# Nanobody substitutions at the surface of a cytidyltransferase-like domain

A helical leucine of the target, met by several side chains of the starting nanobody, is the most distinctive residue of this site. The target is a cytidyltransferase-like domain-containing protein from the Patescibacteria group. All structures and binding outcomes here are computed, and none is measured.

Target sequence: MKTVMVFGTFDGIHEGHRAMLKEARSLGDRLIVVVAQDHIIEHIKGELPRVNLLKRFEHLQRKDYVDEVVIGDSELGVWHIVRSRKPNLIAVGHDQQALHENLLDHYGELGCRPELVLLSHYEVSKERTYPRY

Starting nanobody: EVKLVESGGGLVQPGGSLRLSCAASGSIFSFNLMGWYRQTPGKQRDLVADISLGGYTRYGDSVKGRFTISRDNTKNTVYLQMNSLKPEDTAVYYCYGLRRSQRAYWGQGTQVTVSS

Numbering runs sequentially along each chain and follows no antibody scheme. The leucine is target L54, which meets binder Y37, Y96, L98 and W106. Nearby, binder CDR3 reaches the target strand from E68 to I71, and R58 in CDR2 forms a salt bridge with target D38. Every substitution is in the binder and is made in the running best, initially the starting nanobody.

## 1. R99W+A104V

Both positions lie in CDR3, where R99 grazes target F57 and I71, and A104 grazes target L54 and E58. The predicted effect on target engagement is a large reduction relative to the running best. The variant has no reliable pose from which to read contacts. Added bulk may disturb the loop, but neither substitution can be singled out.

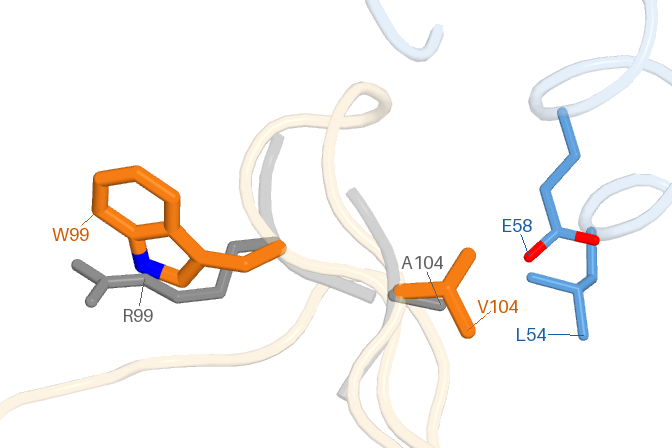
R99W+A104V is laid onto the earlier pose near target L54 and E58, with old side chains in gray, new ones in orange and target residues in blue. The close-ups each come from a single predicted structure, whose polar contacts are dashed; some don't hold up in repeat predictions, and the text doesn't count them.

## 2. L98F

L98 in CDR3 rests against a hydrophobic patch formed by target L54, F57 and I71. The variant is predicted to bind far less strongly than the running best, and no dependable pose emerges. Phenylalanine keeps the nonpolar character, so its larger, rigid ring is probably a poor fit for the space.

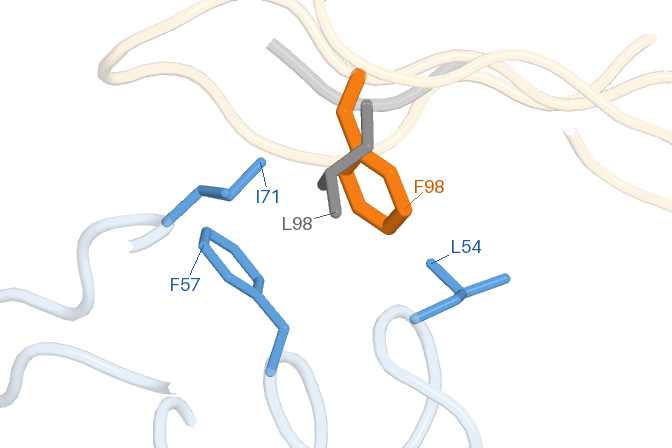
L98F is laid onto the earlier pose beside target L54, F57 and I71.

## 3. D50E+S101L

D50 in CDR2 sits near the like charge of target D38, while S101 in CDR3 touches target E68 and hydrogen-bonds to it. Computed binding for the pair is greatly weakened relative to the running best.

E50 adds hydrogen bonds to target N52 and the target L53 backbone, yet remains near D38. L101 lies against target V70 and cannot bond to E68 as the serine hydroxyl does. Binder L33 gains contact with target L54, but binder N32 and the R100 backbone both lose hold of target I71. Loosening along the strand may outweigh the gains, although the two substitutions are not separated.

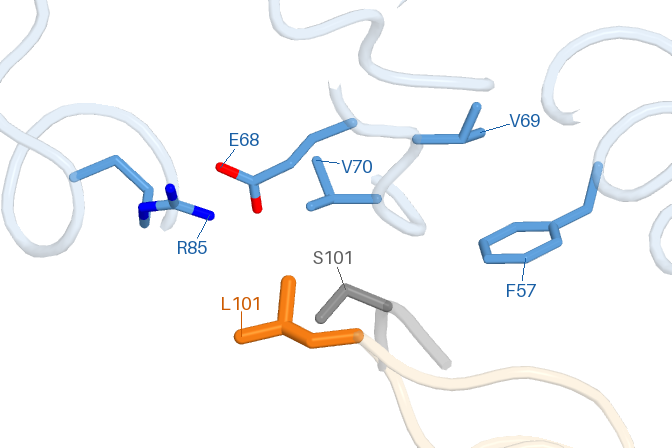
S101L is shown with target F57, E68, V69, V70 and R85.

## 4. L53S

Binder L53, in CDR2, makes no persistent contact with the target. The modelled effect of serine on binding is essentially null. It also stays clear of the target, which probably explains why a change in both size and polarity is tolerated. The starting nanobody remains the running best.

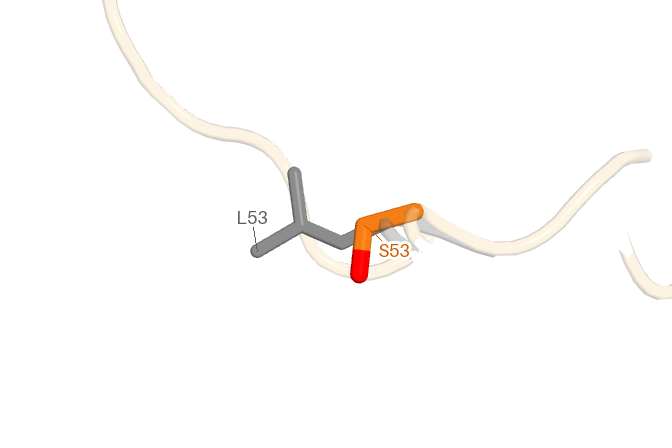
L53S is shown with no target residue close enough to draw.

## 5. R100M

R100 in CDR3 lies against target V70 and forms a backbone-to-backbone hydrogen bond with target I71. When R100M is introduced into the running best, predicted binding is greatly weakened. Methionine keeps the V70 contact, but the backbone bond disappears. The long, charged arginine side chain may therefore help hold the main chain against the strand.

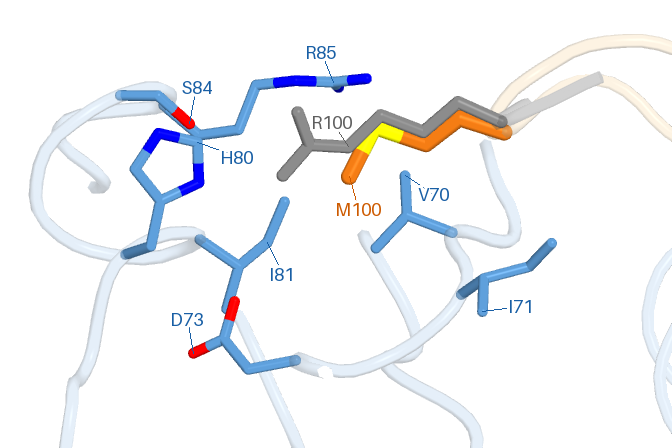
R100M is shown with target residues including V70, I71, D73 and I81.

## 6. R99I

This design changes only R99, the CDR3 residue in light contact with target F57 and I71. Predicted target engagement falls far below that of the running best. Isoleucine makes no lasting target contact, but the loss of such faint contacts hardly explains the drop. A side chain that branches close to the backbone may alter the loop between binder L98 and R100.

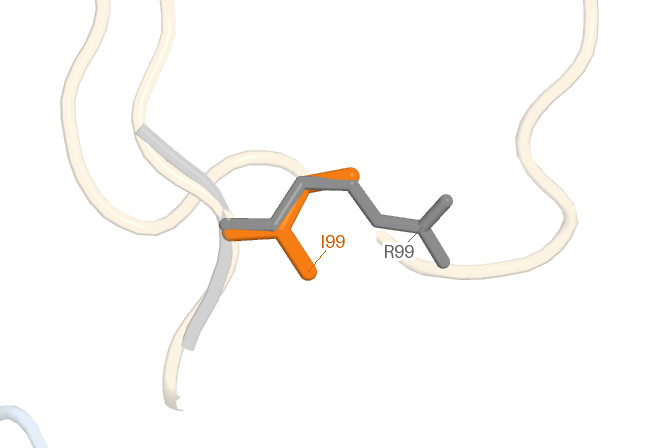
R99I is shown with no target residue within drawing range.

## 7. Q102S

Q102 in CDR3 brushes target F57 and Q61. The variant is predicted to bind more strongly than the running best. Serine brushes the same residues, so the contacts do not explain the gain, though a small polar side chain may be easier to accommodate here. Q102S is carried forward.

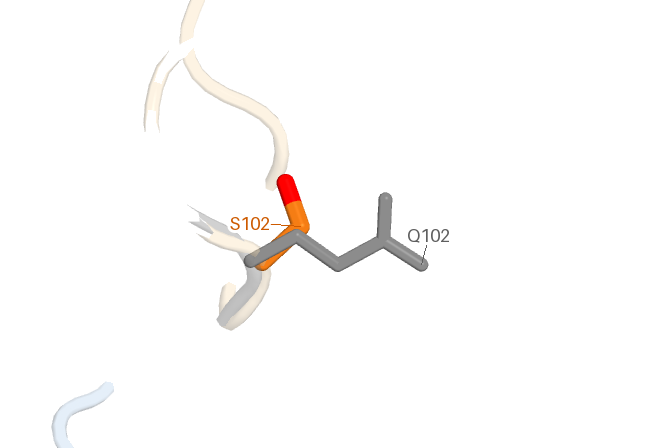
Q102S is shown without target residues, none being close enough to draw.

## 8. L33A+R103K

L33 in CDR1 sits against target L53, and R103 in CDR3 only skims target Q61. Computed binding is much weaker than for the running best.

A33 keeps only a faint contact with target L53, while K103 still skims Q61. Binder D50 gains a hydrogen bond to target N52 and binder L98 picks up target L53 and L54, but binder S101 loses target V70. Reduced hydrophobic cover from position 33 is a plausible cause, though the lysine may contribute.

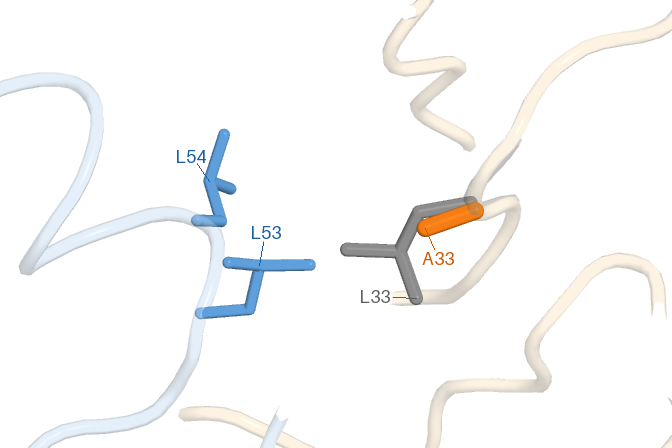
L33A is shown beside target L53 and L54.

## 9. R100L

In the running best, binder R100 contacts target V70 and I71, hydrogen-bonds to the I71 backbone and forms a salt bridge with target D73. The modelled effect of leucine on binding is strongly unfavorable, and the variant cannot be placed with confidence. Leucine, like methionine, has no charge to pair with D73. Together the two results suggest that nonpolar contact alone is insufficient here.

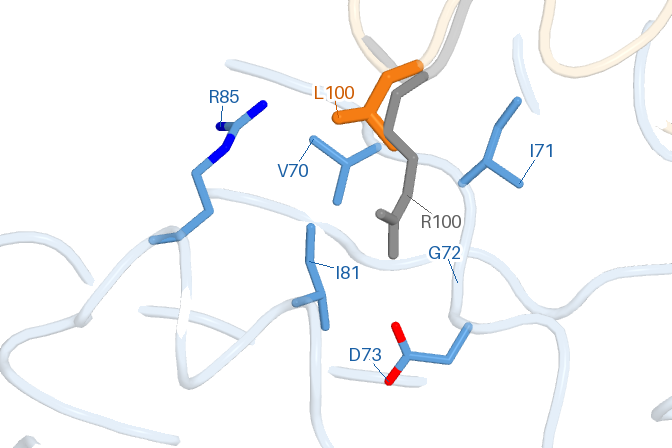
R100L is shown with target residues including V70, I71, G72 and D73.

## 10. S101P

Binder S101 now hydrogen-bonds to target E68 and R85 and rests against E68 and V70. With S101P introduced into the running best, predicted binding is sharply weakened, and no trustworthy pose results. Proline removes both the hydroxyl and the backbone NH, and it restricts the loop. The leucine of design 3 also lacks a hydroxyl, consistent with a preference for a small hydrogen-bonding residue.

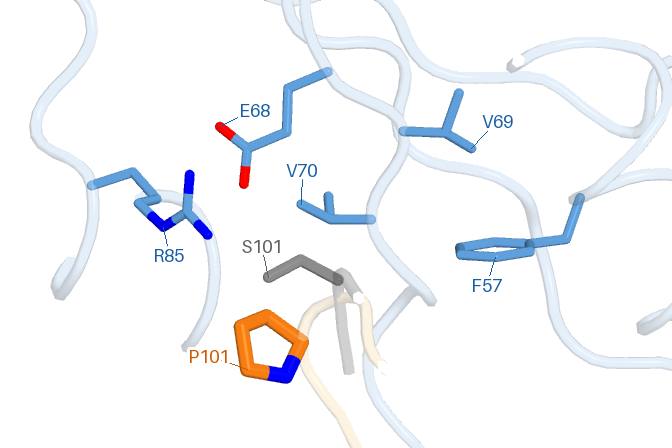
S101P is shown with target F57, E68, V69, V70 and R85.

## 11. L98I

In the running best, binder L98 lies against target F57 and I71. The predicted effect of isoleucine on target engagement is a reduction, though a smaller one than with phenylalanine.

I98 contacts target L54 as well as F57 and I71. However, binder R100 loses its contact with target V70, a hydrogen bond to the I71 backbone and the D73 salt bridge. Shape appears to matter, since moving the branch point fills the patch but may displace the adjoining loop.

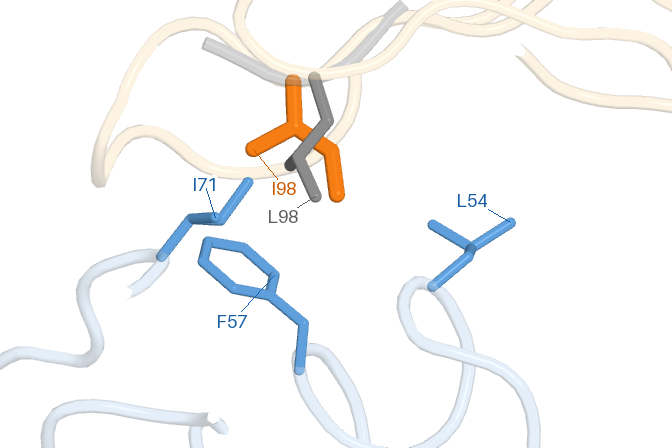
L98I is shown against target L54, F57 and I71.

## 12. G54E

Binder G54, in CDR2, has no side chain and no sustained target contact. The variant is predicted to bind more strongly than the running best. Glutamate reaches S74 in a target loop, and binder L98 regains contact with target L54. A long polar side chain suits the serine hydroxyl and probably extends the interface. G54E is kept alongside Q102S.

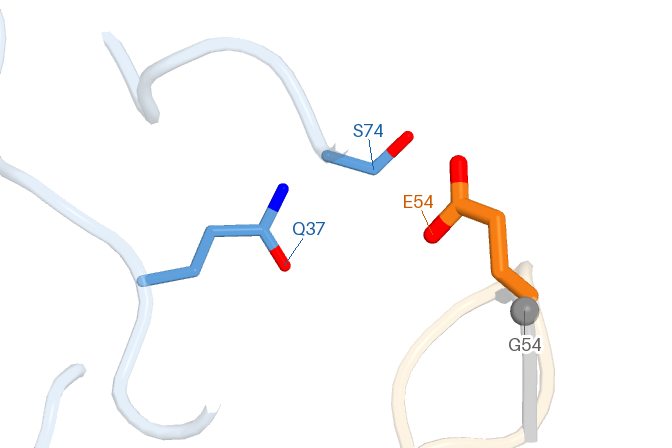
G54E is shown near target Q37 and S74.

## 13. R99V

Binder R99 still makes only glancing contact with target F57 and I71. Computed binding with valine is weakened relative to the running best. V99 keeps those light contacts, and the binder S102 backbone gains a hydrogen bond to target Q61, so the contacts do not account for the decline. Every replacement tried here is nonpolar, which suggests that the charge or flexibility of arginine supports the loop.

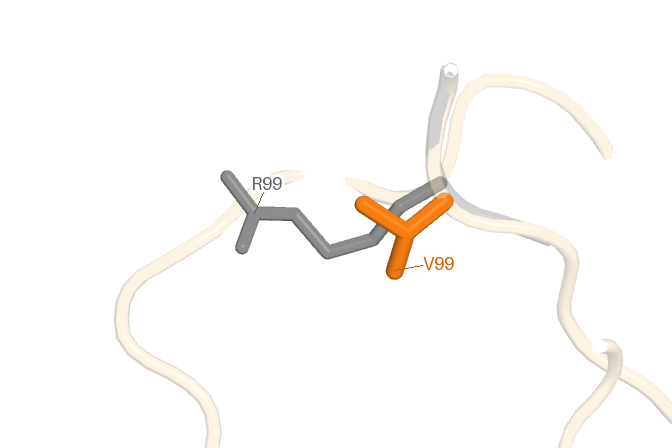
R99V is shown with no target residue near enough to draw.

## 14. L53I+Y96F

Binder L53 in CDR2 has no regular target contact, whereas Y96 at the base of CDR3 lies against target L54. The modelled effect of the pair on binding is favorable relative to the running best. I53 stays clear of the target and F96 keeps the L54 contact. Removing a hydroxyl may suit this nonpolar neighbor, but the contacts are unchanged and neither substitution is tested alone. Both are carried forward.

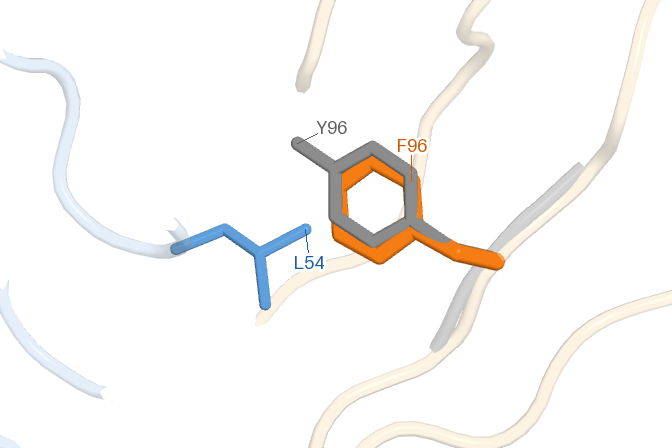
Y96F is shown beside target L54.

## 15. L33K+L98A

Binder L33 in CDR1 covers target L53, and binder L98 in CDR3 meets target L54, F57 and I71. When both substitutions are introduced into the running best, predicted binding is greatly weakened, and the pose is too uncertain to assign contacts. Lysine would bring charge to a nonpolar surface, while alanine would leave the patch underfilled. Either or both could be responsible.

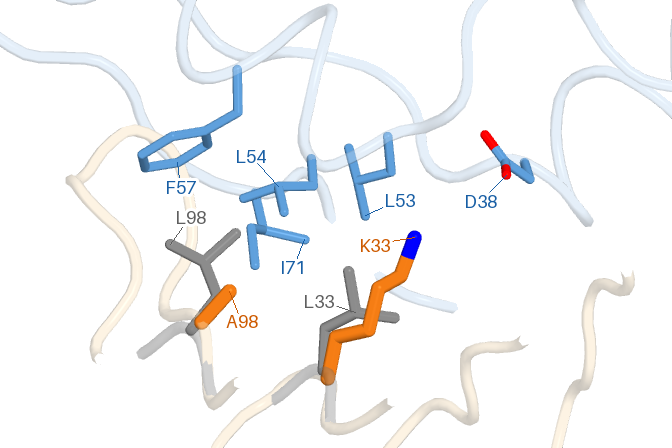
L33K+L98A is laid onto the earlier pose with target D38, L53, L54, F57 and I71.

## The final design and what the target favors

The overall best is design 14, which carries L53I+G54E+Y96F+Q102S. It is predicted to bind far better than the starting nanobody, and its interface is modelled with confidence.

Final nanobody: EVKLVESGGGLVQPGGSLRLSCAASGSIFSFNLMGWYRQTPGKQRDLVADISIEGYTRYGDSVKGRFTISRDNTKNTVYLQMNSLKPEDTAVYYCFGLRRSSRAYWGQGTQVTVSS

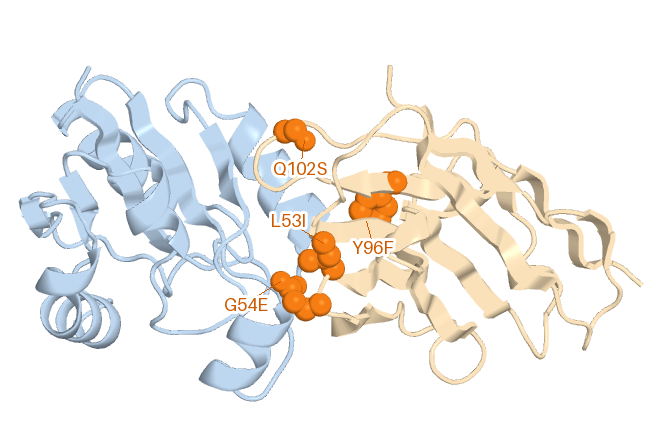
The final complex is shown with the target in pale blue, the binder in pale orange and side chains that differ from the start as orange spheres.

The predictions favor closely fitted nonpolar side chains over target L53, L54, F57 and I71. Binder L33, Y37, F96, L98 and W106 provide this cover, with leucine preferred over isoleucine or phenylalanine at position 98.

Along the target strand, they favor polar partners. Binder R100 bonds to the I71 backbone and pairs with D73, while binder S101 hydrogen-bonds to E68 and the V69 backbone. At the margins, they favor binder S102, whose backbone bonds to target Q61, and binder E54, which hydrogen-bonds to target S74. Binder R58 pairs with target D38, binder Y56 meets target H39, and binder Y37 and L47 meet target N52, although these positions are never varied.

The predictions argue against nonpolar replacements for binder R99 or R100, proline at 101, and reshaping L98. Designs that shrink or charge binder L33 also fare poorly, though always alongside a second substitution. Above all, the predictions favor keeping CDR3 seated against the strand, since contacts gained elsewhere do not make up for loosening it.